# Side-chain replacements in a nanobody against a bacterial DUF503 domain-containing protein

Target sequence: MQISICKINARIYASHSLKEKRRVISSIKDKVSSKYKVSIAEVGFLDSPQLTEIGISIVSNRSKHSESVIDKVLEYIEGNFPSIEVIEIDRETIGGF

Starting nanobody: EVQLQASGGGFVQPGGSLRLSCAASGYTSKPYYMGWFRQAPGKEREFVSAISWVVGDKTYYADSVKGRFTISRDNSKNTVYLQMNSLRAEDTATYYCAPVSVRTGTPLYEDPRYWGQGTQVTVSS

Predicted structure:
């Protein structure tokens, strides 16, 4: 069993309130879950009006598959949400379960 | 702490070529884009080029270097390269590598904490 995890450090450009940020984050979560079979949640900077950390995980029996899905989700977020600035990525695939 | 080491500068005649390297180490998180900036004496630093570091193959170039410079990466070596061809006197500067932010296809640059030491490129006859 392989588990790929990814943490995205990002900024929501031109957000001036928590409400504005949370609306963008909800849209990202809904559209990503609708298109990809991954778990996704905001995992940091919950009280910041501009900063966010988004966590993603996927389980698979092949690490190449789960890593490829993470790559596709990253490309999707960057290309389809003009207000997000993706800054840094921390990712890992864990096996041996 | 992130460490960025730019190298490969030198003296070259107009029309010549150089390849710059930027080795990156010390990451706990990987910057999503990496890029090159330059600063000539008495001028502000300016954006040169950027490449997606983590996923994809997107590249960006300043208009002044399009068609002459090529950015690339080797993830197995944690290194970004800048191939500079058809060099001109106006390309004379100290070249720096740094993380780059990109939003809606427009490179955004700042944050001197990641600049490290640059490498000098001098184009002169």
């Amino acid at each position: 069993m392989q588990i790929s995890i990814c943490k995205i450090n990002a900024r929501i450009y031109a957000s001036h309130s928590l409400k504005e940020k949370r609306r963008v984050i909800s849209s990202i979560k809904d559209k990503v879950s609708s298109k990809y079979k991954v778990s996704i949640a905001e995992v940091g900077f919950l009280d910041s009006p501009q900063l966010t950390e988004i966590g993603i995980s996927i389980v698979s029996n092949r690490s190449k598959h789960s890593e490829s899905v993470i790559d596709k989700v990253l490309e999707y977020i960057e290309g389809n949400f003009p207000s997000i600035e993706v800054i840094e990525i921390d990712r890992e695939t864990i096996g041996g379960f | 702490e992130v460490q960025l080491q730019a190298s490969g500068g030198g003296f070259v005649q107009p029309g010549g070529s150089l390849r710059l390297s930027c080795a990156a180490s010390g990451y706990t998180s990987k910057p999503y884009y990496m890029g090159w900036f330059r600063q000539a004496p008495g001028k502000e630093r300016e954006f040169v080029s950027a490449i997606s570091w983590v996923v994809g193959d997107k590249t960006y170039y300043a208009d002044s270097v399009k068609g002459r410079f090529t950015i690339s990466r080797d993830n197995s070596k944690n290194t970004v390269y800048l191939q500079m061809n058809s060099l001109r006197a106006e390309d004379t500067a100290t070249y720096y590598c740094a993380p780059v932010s990109v939003r809606t296809g427009t490179p955004l640059y700042e944050d001197p904490r990641y600049w490290g030491q640059g490498t000098q490129v001098t184009v002169s006859s």

The site on the DUF503 protein comprised a helix face (Asp71, Leu74, Glu75, Glu78), strand residues Arg11 and Ile84 to Arg91, and loop residues Tyr13 and Pro82. The nanobody's CDR1 loop initially paired backbone to backbone with target Ile87 and Ile89, CDR2 lay against the helix and Ile89, and CDR3 reached Tyr13, Pro82 and Glu85.

All structures and verdicts on binding came from prediction, not measurement. Numbering is sequential along each chain. Each mutant was made from and compared with the working design, the best so far.

## Pro31→Arg + Val54→Ile

This pair greatly weakened predicted binding. Pro31 in CDR1 had grazed target Ile87 and Glu88, and Val54 in CDR2 had rested against Ile89. The mutant could not be placed reliably, leaving lost proline rigidity and added bulk as possible causes.

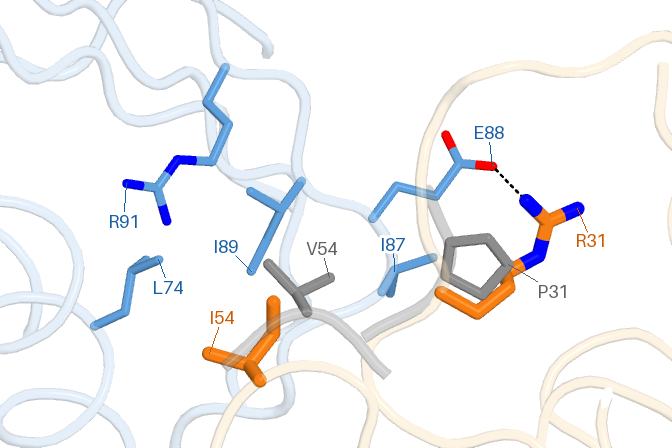
Pro31→Arg and Val54→Ile near target Ile87, Glu88 and Ile89, with old side chains gray, new ones orange and target residues blue. These views use one predicted model apiece and draw its polar contacts as dashes; the text counts only contacts that most of the models share.

## Thr28→Lys + Val54→Arg

The computed outcome was negative for binding. Lys28 lost threonine's faint contact with target Asp90, and Arg54 left Ile89 to brush Arg91, a like charge. Binder Tyr33 and Val55 also lost packing against the helix, suggesting that compact valine fitted better.

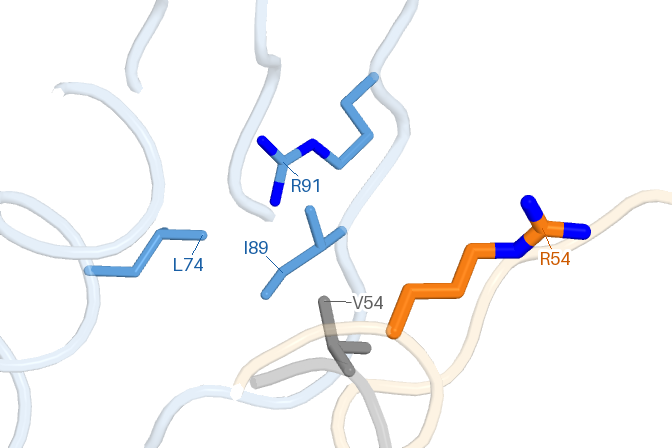
Val54→Arg near target Leu74, Ile89 and Arg91.

## Ser101→Thr + Arg103→Ile + Thr104→Val

Predicted binding strength was far lower than for the working design. In CDR3, Ser101 had hydrogen-bonded to target Glu85, Arg103 had lain against Tyr13, and Thr104 against Pro82. No dependable complex emerged to show which replacement mattered.

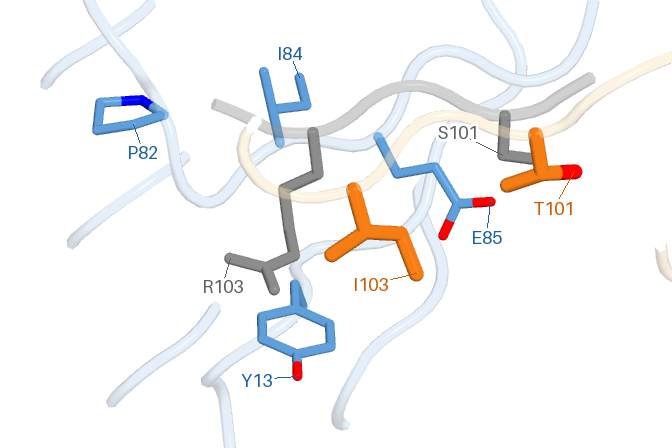
Ser101→Thr and Arg103→Ile near target Tyr13, Pro82 and Glu85.

## Leu108→Ala

This mutant was predicted to bind better and became the working design. Leu108 in CDR3 had made no lasting target contact, whereas the Ala108 backbone hydrogen-bonded to target Arg11. Binder Ser101 lost packing against Glu85 but bonded to Tyr13, Val102 gained a backbone bond to Glu85, and Arg103 reached the Ile84 backbone. The smaller side chain probably let the loop settle closer.

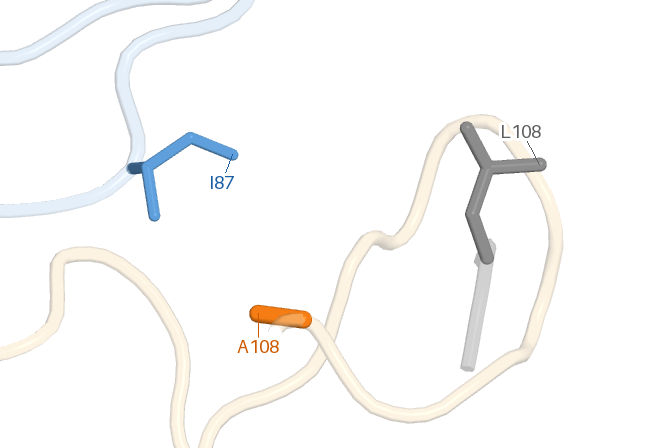
Leu108→Ala near target Ile87, with the old binder laid onto the new pose.

## Ser101→Phe + Arg103→Glu + Ala108→Pro

These replacements sharply weakened predicted binding, and the binder's placement became uncertain. Phenylalanine could not reproduce serine's bonds to target Tyr13 and Glu85. Glutamate put negative charge where arginine had met Glu85, and proline may have disturbed the backbone that bonded to Arg11.

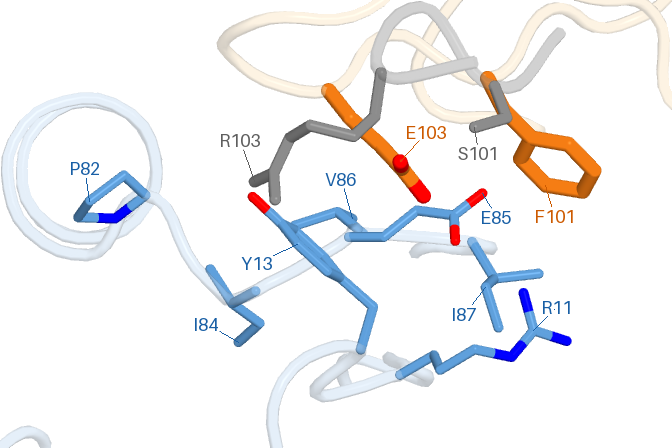
Ser101→Phe and Arg103→Glu near target Arg11, Tyr13 and Glu85.

## Ser52→Asn + Arg103→Ile + Glu110→Asp

The computed outcome was positive for binding, and all three were carried forward. Asn52 in CDR2 hydrogen-bonded to target Glu78, which the shorter serine had not reached. Ile103 gave up arginine's bonds to the Pro82 and Ile84 backbone but kept its packing against Tyr13 and Glu85 and its backbone bond to Glu85, so positive charge appeared dispensable there. Position 110 stayed clear of the target. No replacement could be credited individually.

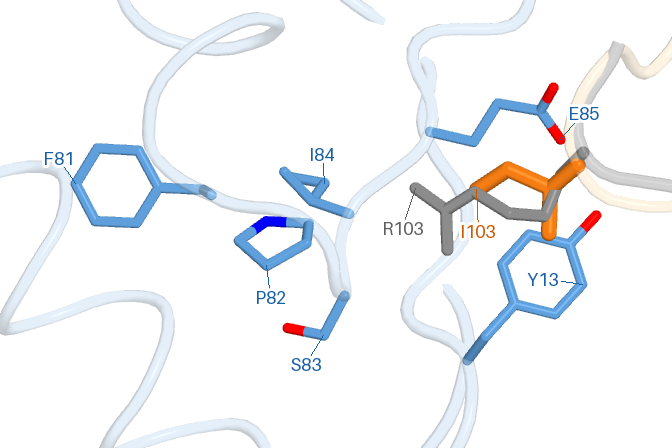
Arg103→Ile near target Tyr13, Pro82, Ile84 and Glu85.

## Lys30→Ser + Asn52→Ala + Ser101→Phe

Modelled binding strength fell far below that of the working design. Ser30 preserved the backbone pairing with target Ile89, but Ala52 lost the Glu78 bond. Phe101 exchanged serine's hydrogen bonds for packing against Arg11, Glu85 and Ile87. Binder Val102 and Ile103 lost their backbone bonds to Glu85, perhaps because the ring wedged the loop away.

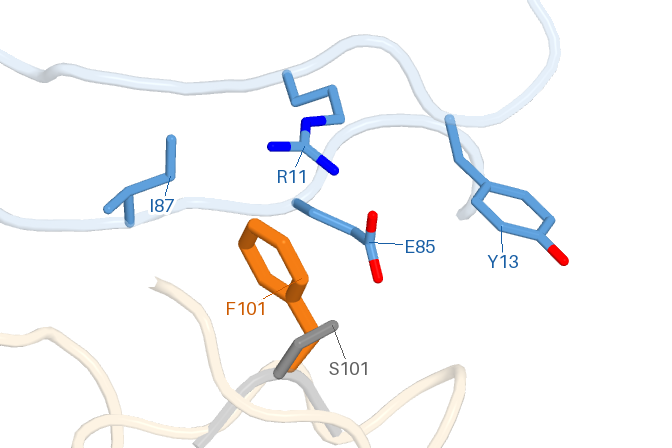
Ser101→Phe near target Arg11, Tyr13, Glu85 and Ile87.

## Val100→Ala + Thr104→Leu

This mutant was predicted to bind about as well as the working design and was not retained. Neither residue at CDR3 position 100 engaged the target steadily, and Leu104 lay against target Tyr13 as threonine had.

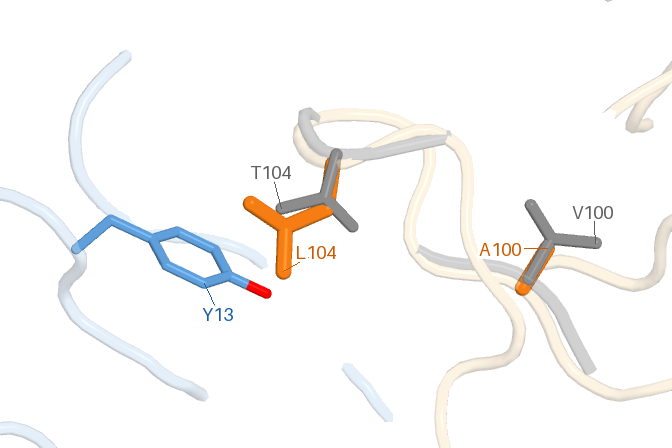
Val100→Ala and Thr104→Leu with target Tyr13.

## Pro31→Leu + Tyr33→Asn + Ser101→Gly

This combination greatly weakened predicted binding. The pose shifted: Leu31 took over the pairing with target Ile89 from binder Lys30, and Asn33 left Glu78 for the backbone of Val86 and Ile87. Binder Tyr32 also lost its Glu78 bond, and Gly101, lacking a hydroxyl, only skimmed Glu85. New contacts, including a salt bridge from Lys30 to target Glu88, evidently did not compensate.

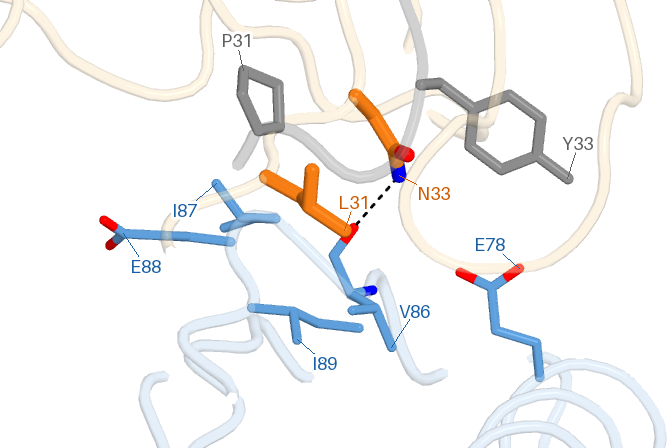
Pro31→Leu and Tyr33→Asn near target Glu78, Val86, Ile87 and Ile89.

## Thr104→Leu

On its own, this replacement was computed to be negative for binding. Leu104 moved from target Tyr13 to Pro82. Binder Ser101 lost its bond to Tyr13, Val102 its bond to Glu85, and Tyr32 its packing against Ile87. Given the level result alongside Ala100, leucine's effect seemed to depend on the surrounding loop.

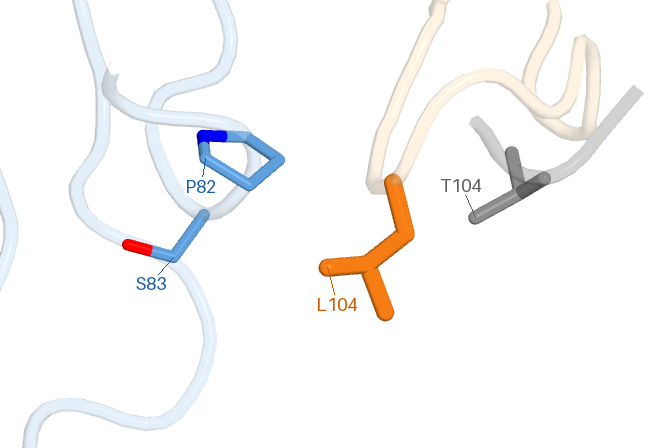
Thr104→Leu near target Pro82 and Ser83, with the old binder laid onto the new pose.

## Ser29→Asn + Tyr32→Leu

Predicted binding strength was much lower, with no trustworthy placement. Ser29 had rested against target Glu88. Tyr32 had covered Leu74, Val86 and Ile87 while hydrogen-bonding to Glu78, a dual role that leucine, with neither ring nor hydroxyl, probably could not fill.

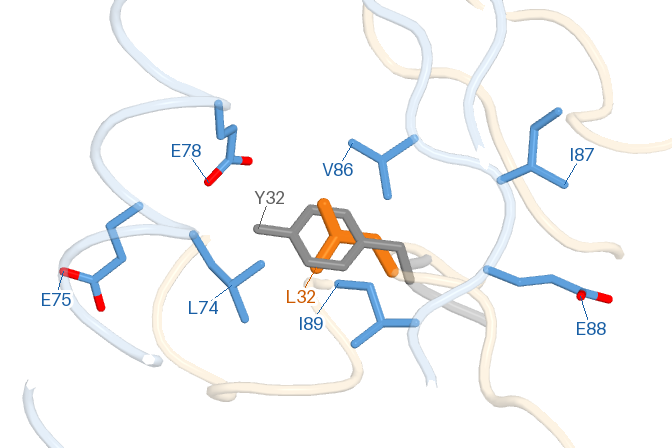
Tyr32→Leu near target Leu74, Glu78, Val86 and Ile87.

## Tyr33→Arg + Val102→Lys

This mutant was predicted to bind far worse. Arg33 formed salt bridges with target Glu78 and Glu85, and Lys102 with Glu78. However, binder Tyr32 lost its Glu78 bond and its packing against Ile87, and Ile103 lost its backbone bond to Glu85. The long cationic side chains appeared to compete with existing contacts for these glutamates.

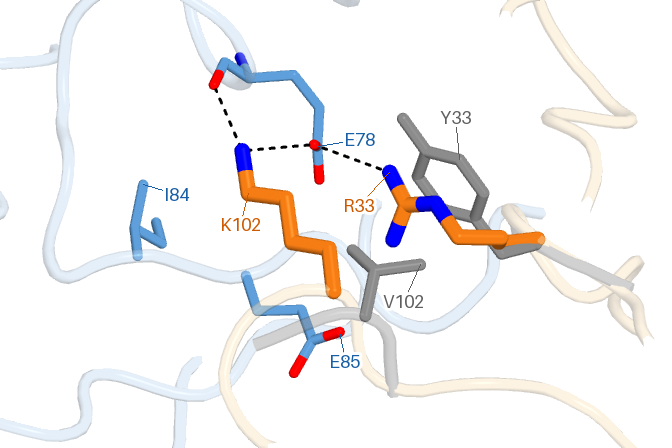
Tyr33→Arg and Val102→Lys near target Glu78, Ile84 and Glu85.

## Tyr32→Trp + Gly56→Pro

This pair severely weakened predicted binding. Trp32 kept tyrosine's contacts and added packing against target Glu78 and Ile89, while Pro56, like glycine, only grazed Glu75. Although binder Ile103 lost its backbone bond to Glu85, the contacts did not explain so large a drop. Proline may have strained CDR2.

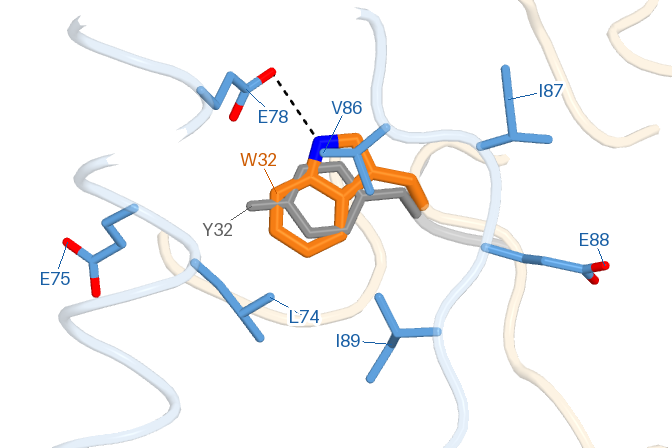
Tyr32→Trp near target Leu74, Glu78, Val86, Ile87 and Ile89.

## Lys30→Leu + Tyr33→Phe

The computed outcome was unfavorable for binding. Leu30 maintained the backbone pairing with target Ile89, and binder Ser29 gained a bond to Asp90. Phe33, however, lost the hydrogen bond to Glu78 and most of its contact there. The missing hydroxyl was a plausible cause, although losing lysine near an acidic strand could have contributed.

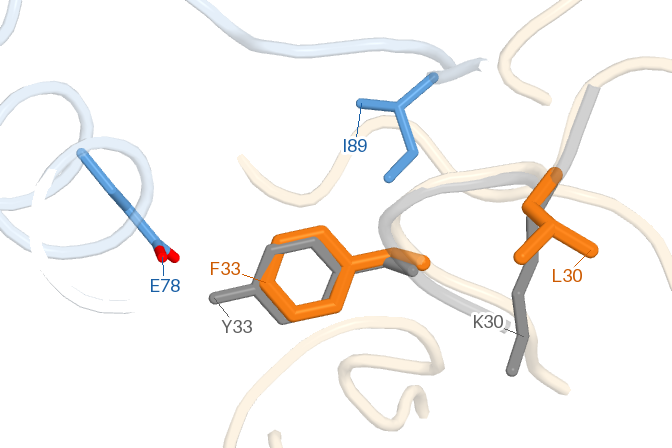
Lys30→Leu and Tyr33→Phe near target Glu78 and Ile89.

## Tyr32→Asn + Ser101→Tyr + Thr104→Ala

Modelled binding strength was far lower, and no reliable arrangement was found. Asparagine removed the ring covering target Leu74, Val86 and Ile87. Tyrosine added bulk where serine had bonded to Tyr13 and Glu85, and alanine offered Tyr13 less surface. Their effects could not be separated.

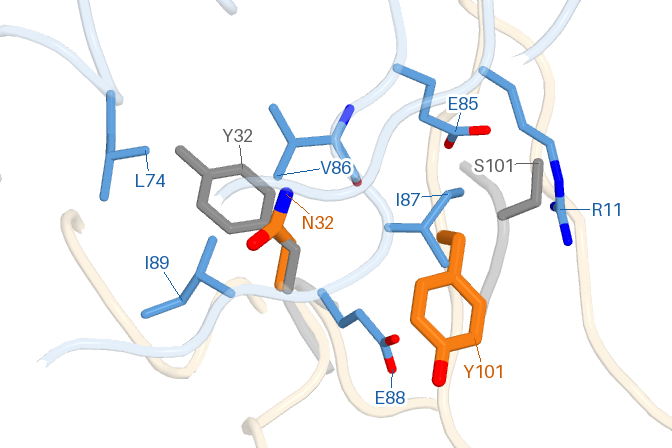
Tyr32→Asn and Ser101→Tyr near target Arg11, Leu74, Glu85 and Ile87, with the mutant laid onto the earlier pose.

## Thr104→Leu + Gly105→Leu

This mutant was predicted to bind better and became the working design. Leu104 lay against target Tyr13 as threonine had, position 105 still made no lasting contact, and binder Ser101 lost its Tyr13 bond. The contacts did not explain the gain. Because Thr104→Leu alone had been unfavorable, Leu105 made the difference in this setting, possibly by restricting a flexible loop.

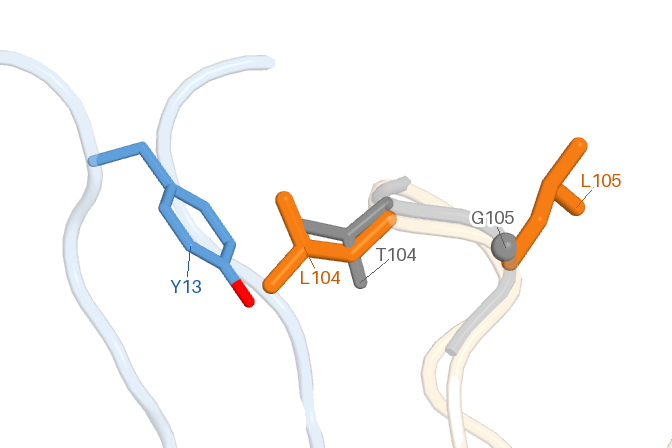
Thr104→Leu and Gly105→Leu with target Tyr13.

## Thr28→His + Ser29→Arg + Tyr33→Asn

These CDR1 replacements greatly weakened predicted binding and left the pose unresolved. Thr28 had brushed target Asp90 and Ser29 had lain against Glu88, so larger side chains may have crowded the strand. Asn33 again removed the ring and hydroxyl that had engaged Glu78.

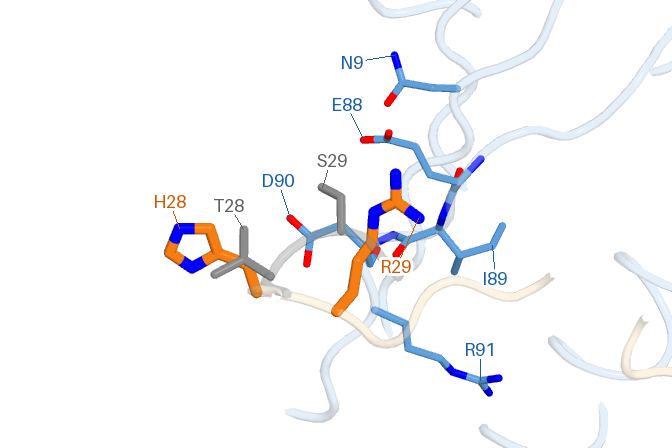
Thr28→His and Ser29→Arg near target Glu88, Ile89 and Asp90, with the mutant laid onto the earlier pose.

## The final design and what the target favors

The best design carried Ser52→Asn + Arg103→Ile + Thr104→Leu + Gly105→Leu + Leu108→Ala + Glu110→Asp. It was predicted to bind far better than the starting nanobody, with a confidently modelled interface.

Final nanobody: EVQLQASGGGFVQPGGSLRLSCAASGYTSKPYYMGWFRQAPGKEREFVSAINWVVGDKTYYADSVKGRFTISRDNSKNTVYLQMNSLRAEDTATYYCAPVSVILLTPAYDDPRYWGQGTQVTVSS

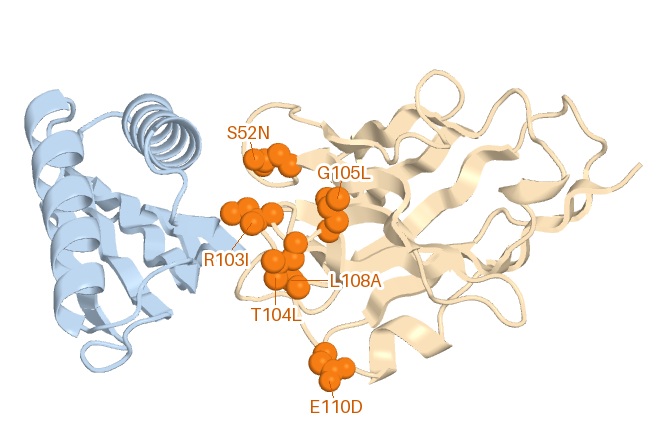
The final complex, with the target pale blue, the binder pale orange and side chains differing from the start as orange spheres.

The predictions favored preserving CDR1, with the backbones of Lys30 and Tyr32 paired to target Ile89 and Ile87. Tyrosines at binder positions 32 and 33 supplied both packing and hydrogen bonds to Glu78. In CDR2, compact valines at 54 and 55 covered Ile89 and the helix. The Asn52 bond to Glu78 was not evident in the final model.

In CDR3, the predictions favored a small hydroxyl at 101 and backbone bonds from 102 and 103, all directed at target Glu85. Aliphatic residues at 103 and 104 covered Tyr13, with Leu104 favored only alongside Leu105. A small residue at 108 appeared to let the backbone reach Arg11, while binder Tyr109 lay against Ile87 and bonded to Glu88.

Every mutant that replaced Pro31, Tyr32, Tyr33, Val54 or Ser101 was predicted to bind worse, although each carried other changes too. The predictions argued against bulk at 101, against disturbing the CDR1 strand pairing, and against adding positive charge simply because the site is acidic.